Maturing a small helical binder against 8-oxo-dGTP diphosphatase

The target here is 8-oxo-dGTP diphosphatase, an enzyme that clears oxidized nucleotides before they can be built into DNA. Both its structure with each binder and every verdict on binding below were computed from modeled complexes; nothing was measured.

Target sequence, which may be one domain of the protein: MILVSAAIIRNTAGEILICQRGAGGSCAFLWEFPGGKQEAGETAADCLVRECREELGIEIDIVALIEQTSYTYPDNKIGLSFFAAQITGGVPQKSVHQEILWVRPAELLQYQFCPADTEIVGRLAQGE

The starting binder was a minibinder of 64 residues: MKTRLERKIEELIELLIEGFEENAKDYIAAGDENTPEYIVGLAKTYARVFAKLLKEIIEEDKRQ

Predicted structure:
């Protein structure tokens, strides 16, 4: 099982950061939360800090685990951990993503997310 | 022989078709009662991506 960590990052207005995947690979052009595969020897927190630096140019602090779940794709199974996080340095920069946006939680349902994110998106849109 | 512009547009179309088909297969395989709505959302997403990337290709071509 592949372990993936994702960060639910809110700004001072309560908006959540979402990222649009680029071409190629699974979920091409669908929306997701910042994060990625946990590397050997990494904690989930280390993974998120590294991924946010690499992909967005930001520093983050992990606040709390929100949800752990799994999702089965045709060829593999993914374990997902979603953490509440906050930016402690930098401003999100688009580098590897097709697009990045700050969105109000109620508006999350207007975006097409990767299937594995559907449950957490529903919870966030309800105010959870 | 195709122009550079035509080739770039064809490559974009092939990328989008491939991505759309793979994402649609995942939703269909999940068997969710909301699969039709997810497919419509996928189509809307890909239409917006196509318009955006096509505009970029055209603007780049004008600068060359």
């Amino acid at each position: 099982m592949i372990l993936v960590s994702a960060a639910i990052i809110r700004n001072t207005a309560g908006e959540i950061l979402i990222c649009q995947r680029g071409a190629g690979g699974s979920c091409a052009f669908l929306w997701e939360f910042p994060g990625g595969k946990q590397e050997a020897g990494e904690t989930a927190a280390d993974c998120l800090v590294r991924e946010c630096r690499e992909e967005l140019g930001i520093e983050i602090d992990i606040v709390a685990l929100i949800e752990q779940t799994s999702y089965t794709y045709p060829d593999n199974k993914i374990g997902l951990s979603f953490f509440a996080a906050q930016i402690t340095g930098g401003v999100p920069q688009k580098s590897v993503h097709q697009e990045i946006l700050w969105v109000r939680p109620a508006e999350l349902l207007q975006y097409q997310f990767c299937p594995a994110d559907t449950e957490i998106v529903g919870r966030l849109a309800q105010g959870e | 022989m195709k122009t550079r512009l035509e080739r770039k547009i064809e490559e974009l179309i092939e990328l989008l078709i491939e991505g759309f088909e793979e994402n649609a297969k995942d939703y269909i395989a999940a068997g969710d009662e909301n699969t039709p709505e997810y497919i419509v959302g996928l189509a809307k997403t890909y239409a917006r991506v196509f318009a955006k990337l096509l505009k970029e290709i055209i603007e780049e071509d004008k600068r060359q």

Two of its helices did the work. On the first, L15 rested against the target's A23 and L16 against the target's F29. N23 used its side chain to hydrogen-bond to the backbone of C27 and A28 in a target loop, while also packing on C27 and L30. Further along, Y27 hydrogen-bonded to the target's Q112 and packed on P115. On the second helix, Y46 hydrogen-bonded to the backbone of A28 and packed on F29, which V49 also touched. K52 formed a salt bridge with the target's E99, although another positive charge, the target's K94, lay close by. The interface therefore combined a greasy center around F29 and L30 with polar holds on the surrounding loops. Each round below changed two binder residues in the current lead, the best design so far.

The first round tried L16F+Y38H. Judged against the current lead, which was still the starting design, the pair was predicted to confer improved binding to the target. L16 already packed on the target's F29, and F16 kept that contact with an aromatic ring. Y38, on the second helix, had only grazed Q112 and T118; H38 hydrogen-bonded to Q112 and packed on T118. A plausible reason is that the smaller, polar histidine suited Q112 better than tyrosine did, but the two mutations came together and the credit cannot be divided. Both were carried forward.

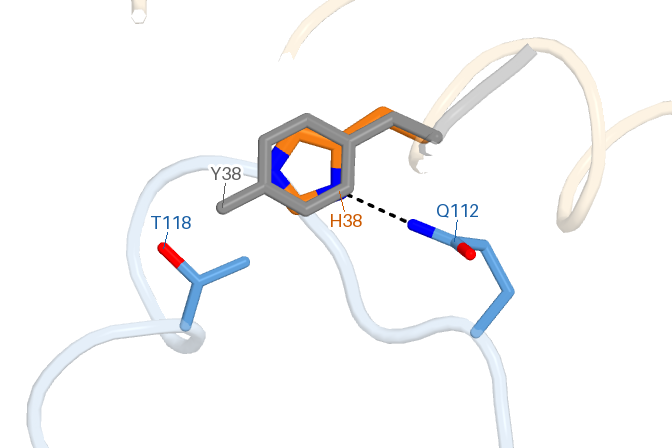
Close-up of Y38H, with the old side chain in gray, the new one in orange and the target's Q112 and T118 in blue. These views use one predicted model apiece and draw its polar contacts as dashes; the text follows the consensus of the predictions, so the two can differ.

Next came A30K+H38T. Note: this pair was expected to weaken the complex with the target, and by a large margin. A30 had made only slight contact with the target's Y71, while H38 held Q112 and T118. With both mutations in place, the model gave no trustworthy placement for the binder, so there are no new contacts to read. Threonine is smaller than histidine and may not have filled the same space, though the lysine could equally be to blame. The lead stayed as it was.

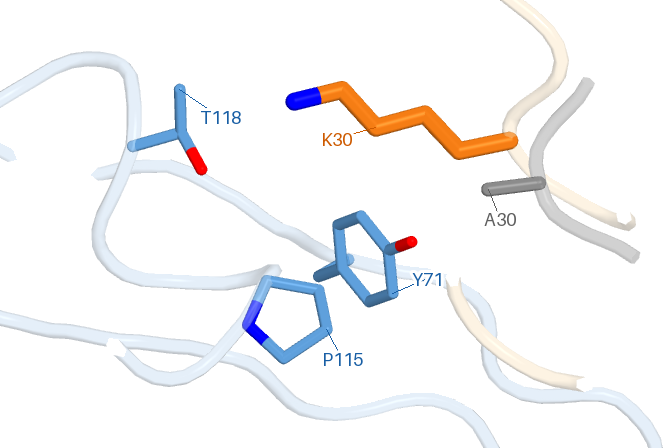
Close-up of A30K, showing the target's Y71, P115 and T118.

L15E+T45H: predicted binding held steady versus the current lead. E15 still packed on the target's A23 and also reached F29. T45 had only brushed Q20, F29 and Q112, whereas H45 hydrogen-bonded to the backbone of F29 and packed on Q112. Against those gains, Y27 lost its packing on L30 and Q112, and H38 contacted Q112 through its backbone instead of its side chain. Gains and losses may have roughly cancelled. Neither mutation was kept.

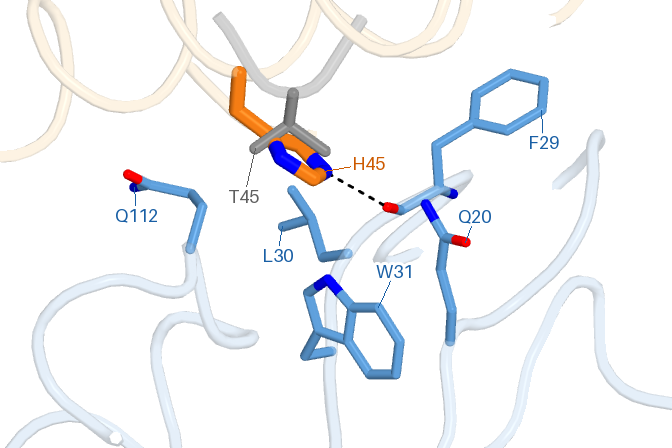
Close-up of T45H, showing the target's Q20, F29, L30, W31 and Q112.

The same two positions were then given other residues, L15V+T45F. If tested, this design should come out far behind the current lead, according to the prediction. The lead's L15 packed on the target's A23, and its T45 sat lightly beside Q20, F29 and Q112. No reliable arrangement of the altered complex emerged. Phenylalanine is bulkier than threonine and has no polar group to offer Q112, which may have counted against it, but the shorter V15 changed at the same time. The lead was retained.

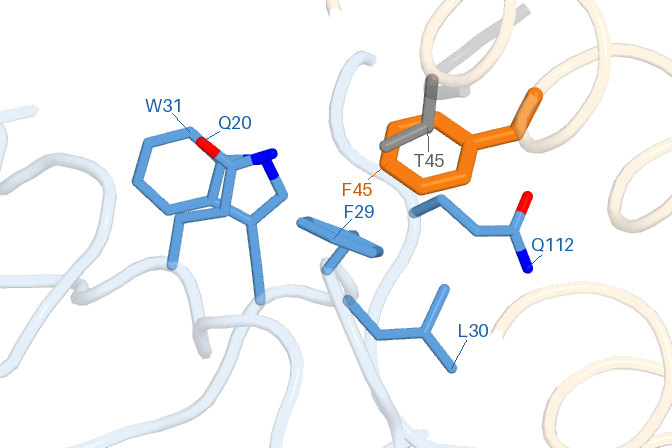
Close-up of T45F, showing the target's Q20, F29, L30, W31 and Q112.

The following round paired N23W with H38F. Judged against the current lead, the two together were predicted to confer greatly diminished binding to the target. N23 had been hydrogen-bonded to the backbone of C27 and A28; W23 merely skimmed S26. F38 packed on Q112 and P115 but gave up the hydrogen bond that H38 had made to Q112, and Y27 lost its own hydrogen bonds to Q112 and to the backbone of F113. Tryptophan is much larger than asparagine and probably could not take its place against the loop. The lead did not change.

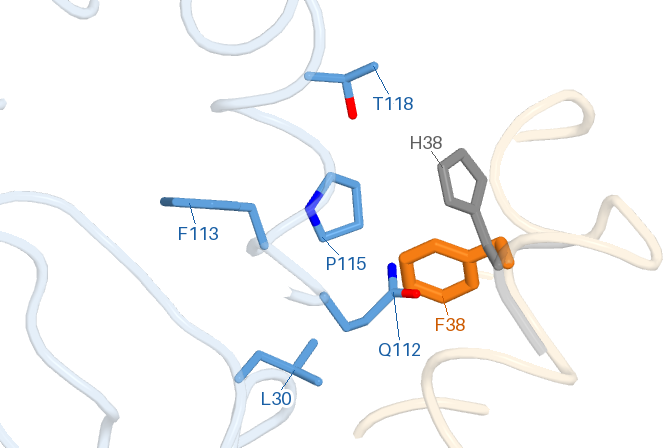
Close-up of H38F, showing the target's L30, Q112, F113, P115 and T118.

Attention moved to the middle of the second helix with G41Y+L42E. Note: the combination was expected to weaken the complex with the target severely. G41 lay lightly against the target's Q112, and L42 packed on L30. The changed binder had no dependable modeled position. One likely difficulty is that E42 put a negative charge where a greasy side chain had met a greasy target residue, although Y41 added a great deal of bulk next door. Both mutations were dropped.

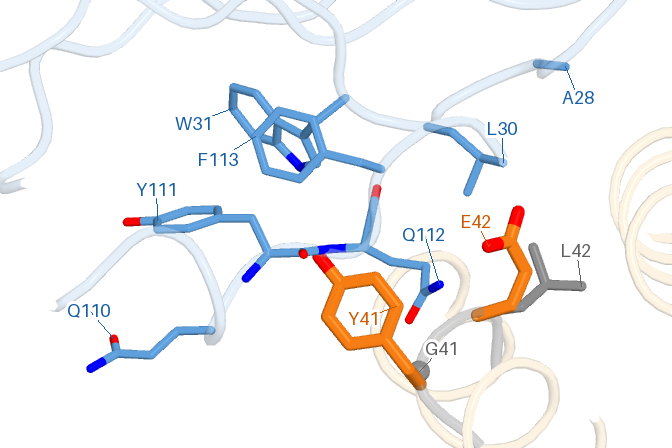
G41Y and L42E laid onto the earlier design's pose, showing the target's A28, L30, W31, Q110, Y111, Q112 and F113.

F16L+L53I: predicted binding stayed level with the current lead. The first mutation restored the starting residue at position 16, and L16 again packed on the target's F29. On the second helix, L53 had packed on F29, while I53 packed on Q98. Y27 also lost its packing on L30 and Q112. Leucine and isoleucine are similar in size and greasiness, which may explain why the exchange at 53 was tolerated. F16 and L53 remained in the lead.

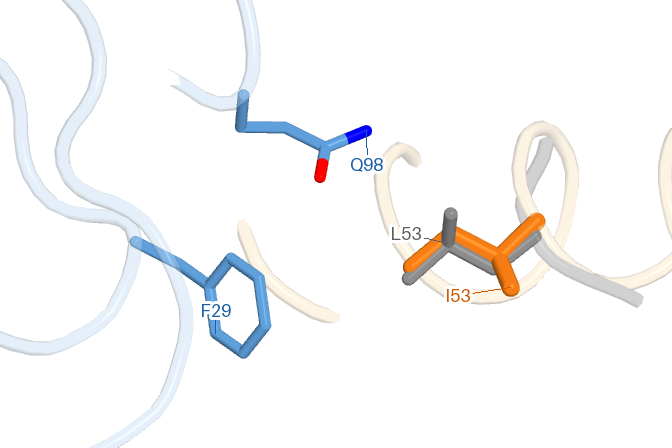
Close-up of L53I, showing the target's F29 and Q98.

F16M+G41R followed. If tested, it should come out far behind the current lead, the model predicts. M16 kept the packing on the target's F29, and R41 both hydrogen-bonded to and packed on Q112, which G41 had only touched. Y27 lost its packing on L30 and Y46 its packing on A28, but the contacts do not clearly account for so large a drop. The lesson is that a new hydrogen bond does not guarantee a better predicted complex. The lead kept F16 and G41.

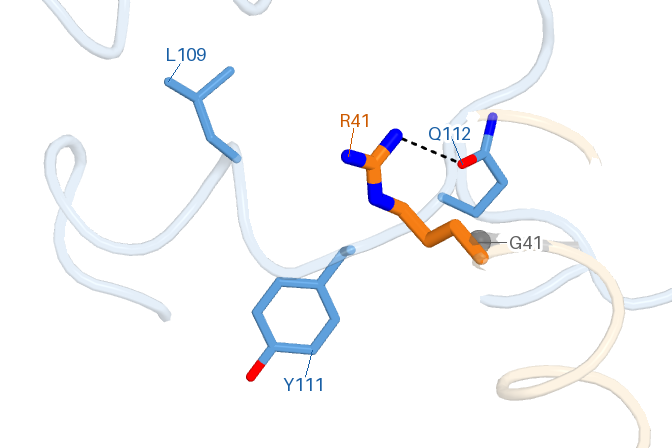
Close-up of G41R, showing the target's L109, Y111 and Q112.

Position 41 changed again in G41S+K52H. Judged against the current lead, this pair was predicted to confer much diminished binding to the target. K52 had been forming a salt bridge with the target's E99 despite the nearby K94. The modeled complex had no settled pose after the change. Histidine is shorter than lysine and often uncharged, so it was probably a weaker partner for E99; the effect of S41 cannot be separated. The lead was left alone.

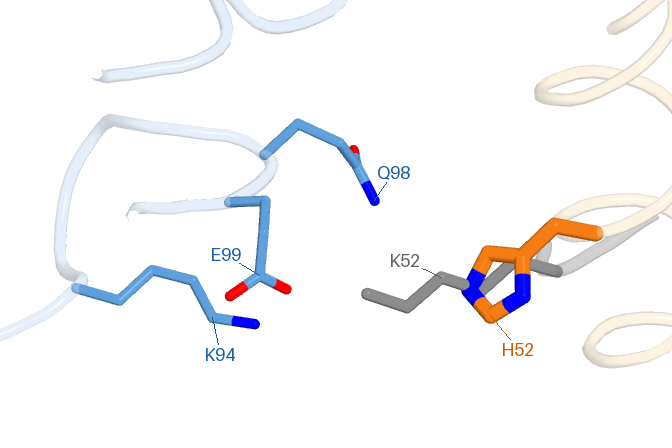
Close-up of K52H, showing the target's K94, Q98 and E99.

Two neighbors on the second helix changed in T45L+Y46F. Note: they were expected to weaken the complex with the target, though less drastically than the pair before. L45 packed on the target's L30. F46 kept the packing of Y46 on A28 and F29 but lost the hydrogen bond to the backbone of A28, because phenylalanine has no hydroxyl group. That loss may have outweighed the new greasy contact. Neither mutation entered the lead.

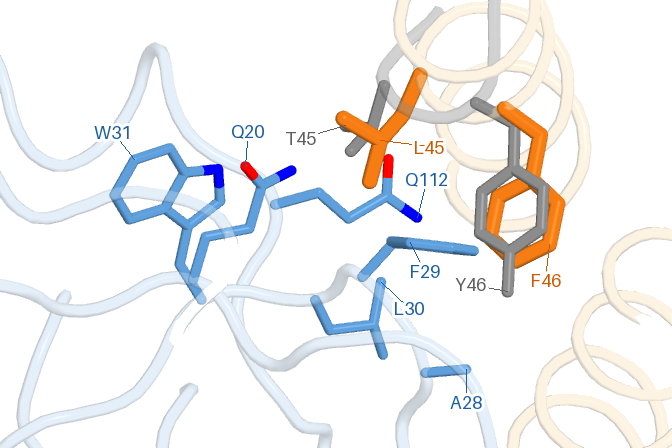
Close-up of Y46F and T45L, showing the target's Q20, A28, F29, L30, W31 and Q112.

F16Y+G41L: predicted binding deteriorated sharply versus the current lead. Y16 no longer held the target's F29, which F16 had packed against. L41 packed on Q110, Y111 and Q112, so this side of the helix gained contacts, while V49 lost its packing on Q98. The added hydroxyl makes tyrosine larger and more polar than phenylalanine, which may have suited it poorly to F29. The lead remained in place.

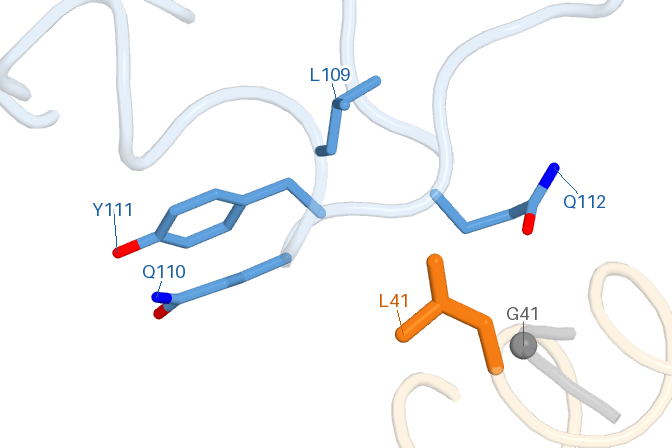
Close-up of G41L, showing the target's L109, Q110, Y111 and Q112.

The next pair was Y27F+V49I. If tested, it should come out level with the current lead, by the model's estimate. Y27 had hydrogen-bonded to the target's Q112 and to the backbone of F113. F27 lost both bonds but kept the packing on L30, Q112 and P115. I49 packed on F29 and Q98 just as V49 had. The retained packing may have made up for the missing hydroxyl. The lead kept Y27 and V49.

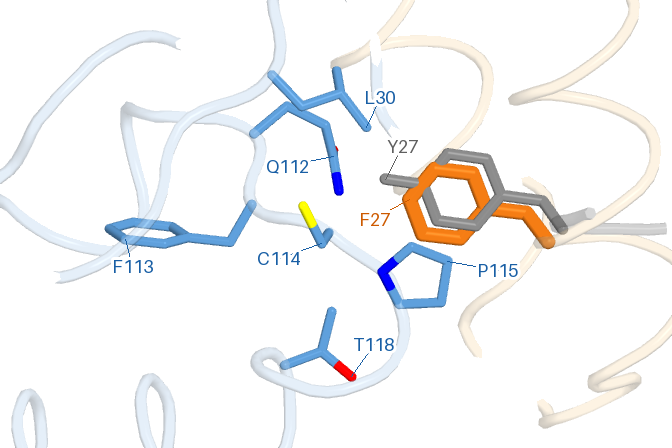
Close-up of Y27F, showing the target's L30, Q112, F113, C114, P115 and T118.

T45H returned, this time as P36E+T45H. Judged against the current lead, the pair was predicted to confer improved binding to the target. H45 again hydrogen-bonded to the backbone of the target's F29 and packed on Q112. E36, like P36, had no steady target contact, so any help from it would have been indirect. H38 and L42 now made backbone hydrogen bonds to Q112, while Y46 lost its packing on A28. Since T45H had only matched the lead when paired with L15E, P36E may have contributed, but no round isolates it. Both mutations joined the lead.

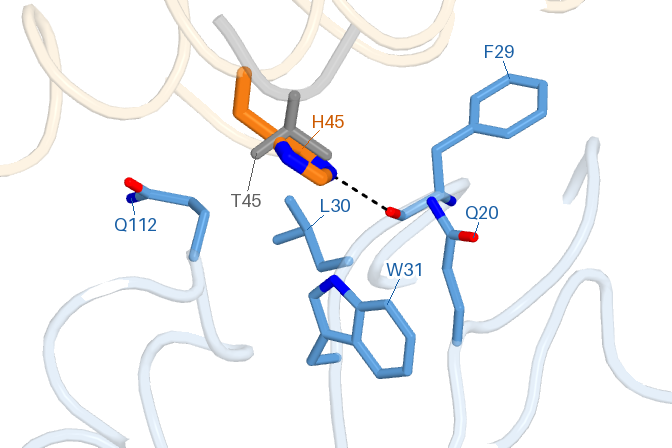
Close-up of T45H beside E36, showing the target's Q20, F29, L30, W31 and Q112.

Y27F was also tried a second time, as Y27F+A47M. Note: this pair was expected to weaken the complex with the target by a wide margin. F27 kept its packing on the target's P115 but lost the hydrogen bonds to Q112 and the backbone of F113. N23 also let go of the backbone of A28. Neither A47 nor M47 touched the target steadily. Because Y27F had been tolerated earlier, suspicion falls on the bulkier methionine, though the lead had changed in between. It stayed unaltered.

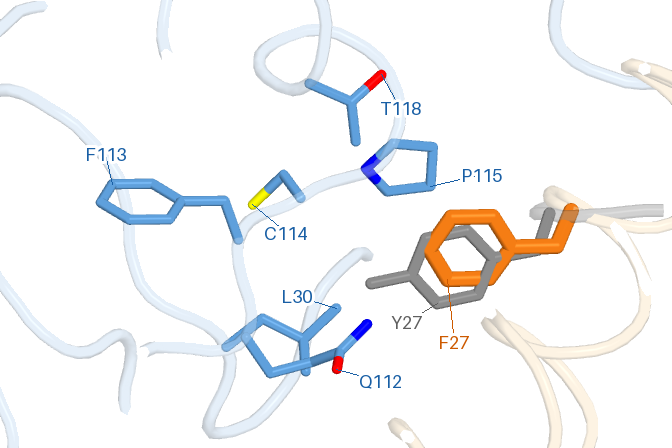
Close-up of Y27F beside M47, showing the target's L30, Q112, F113, C114, P115 and T118.

L42M+H45Y: predicted binding fell far below that of the current lead. L42 had been making a backbone hydrogen bond to the target's Q112, and H45 had been holding the backbone of F29 while packing on Q112. The model could not place the new version with any confidence. Tyrosine is larger than histidine and may have crowded this spot, but M42 could share the blame. L42 and H45 were retained.

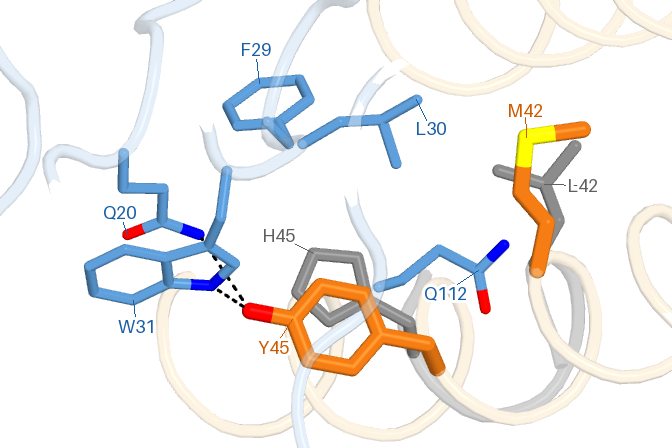
Close-up of H45Y and L42M, showing the target's Q20, F29, L30, W31 and Q112.

D26N+L42V came next. If tested, it should come out far behind the current lead, the prediction says. D26 had made a backbone hydrogen bond to the target's Y71, whereas N26 packed on Y73. V42 packed on L30 and Q112 in place of L42's backbone bond to Q112. More tellingly, N23 lost its hydrogen bonds to the backbone of C27 and A28, and its packing on C27. Losing that polar hold on the loop probably mattered. The lead was not updated.

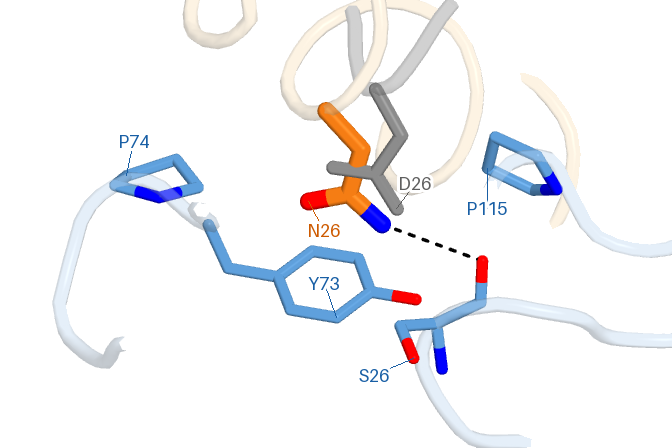
Close-up of D26N, showing the target's S26, Y73, P74 and P115.

Position 26 changed once more in F16W+D26E. Judged against the current lead, the pair was predicted to confer diminished binding to the target. E26 hydrogen-bonded to the target's Y73 and packed on Y73 and P115, yet N23 again lost its contacts with C27 and A28. W16 no longer held F29, although L15 now packed there. Tryptophan may simply have been too large for the place F16 occupied. The lead kept F16 and D26.

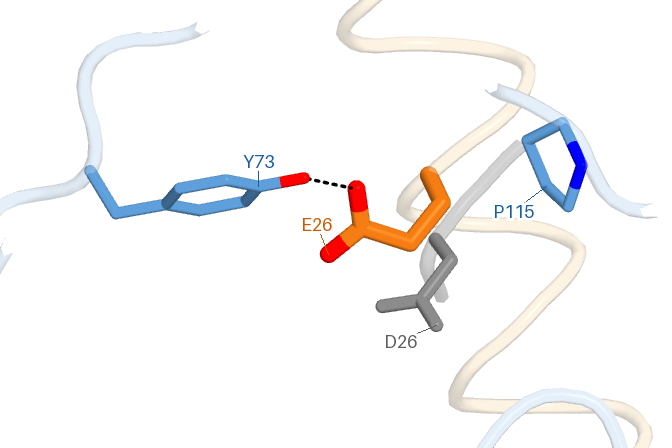
Close-up of D26E, showing the target's Y73 and P115.

L15E reappeared as L15E+A24V. Note: the two were expected to strengthen the complex with the target. L15 had packed on the target's A23; E15 packed on both A23 and F29. A24 and V24 alike had no steady target contact. Glutamate's carbon chain can pack while its charged end stays in water, which may suit an exposed edge. Still, L15E had only matched an earlier lead when paired with T45H, so A24V or the newer background may have mattered. Both mutations were carried forward.

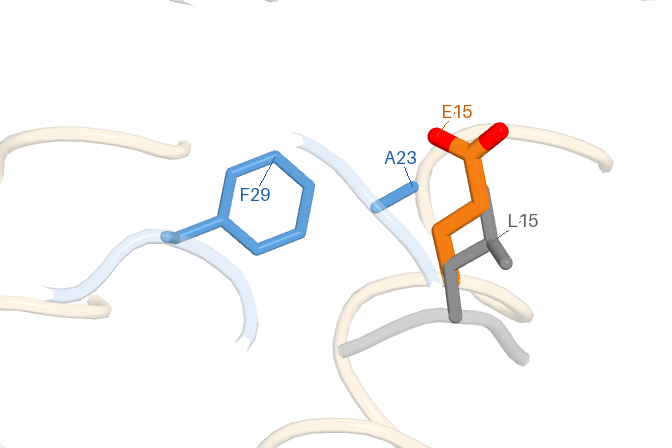
Close-up of L15E, showing the target's A23 and F29.

L42Y+V49Y: predicted binding dropped far below the current lead. L42 had made a backbone hydrogen bond to the target's Q112, and V49 had lightly touched Q20 and F29. With two tyrosines, the complex had no credible modeled pose. Both newcomers are far bulkier than the residues they replaced, which is the likeliest objection. The lead stood.

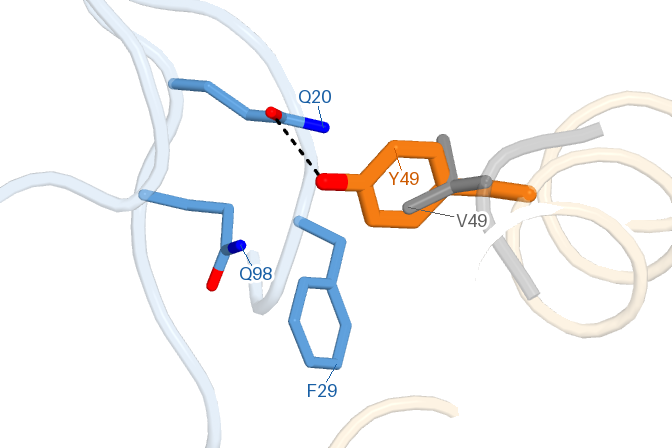
Close-up of V49Y, showing the target's Q20, F29 and Q98.

The overall best design was therefore the one carrying L15E, L16F, A24V, P36E, Y38H and T45H, predicted to bind far better than the starting binder: MKTRLERKIEELIEEFIEGFEENVKDYIAAGDENTEEHIVGLAKHYARVFAKLLKEIIEEDKRQ

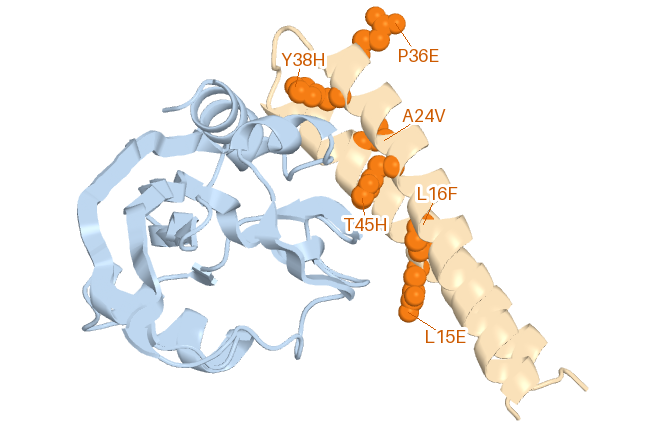
The whole final complex, with the target in pale blue, the binder in pale orange and the side chains that differ from the start as orange spheres.

Taken together, the predictions favor a binder that covers the target's F29 and L30 with well-sized greasy side chains and grips the nearby loops with polar ones. At position 16, phenylalanine or leucine served; tyrosine and tryptophan lost F29, and methionine kept it but came in a failing pair. Position 53 accepted leucine or isoleucine. Position 23 favors asparagine, whose side chain holds the backbone of C27 and A28. Losses of that hold accompanied several weaker predictions, including both changes at D26, so D26 is best left alone.

Around Q112, the predictions favor histidine at 38 and 45, with H45 also holding the backbone of F29. Phenylalanine, tyrosine and leucine at 45 all appeared in weaker pairs. Y46 is worth keeping for its hydrogen bond to A28, and K52 for its salt bridge with E99. At 27, tyrosine is the safer choice, though phenylalanine was tolerated once. At 15, glutamate looks suitable at the edge beside A23.

What to avoid is clearest at 41 and 42. Every replacement of G41 or L42, whether large or small, greasy or polar, belonged to a pair predicted to be far worse. Each had a partner, so the blame is not proven, but glycine and leucine are the favored choices. E36 and V24 arrived in improving pairs without touching the target, so their value remains uncertain. Above all, an added contact is not enough: the predictions reward new contacts chiefly when the existing holds on F29, the C27 and A28 loop, and Q112 survive.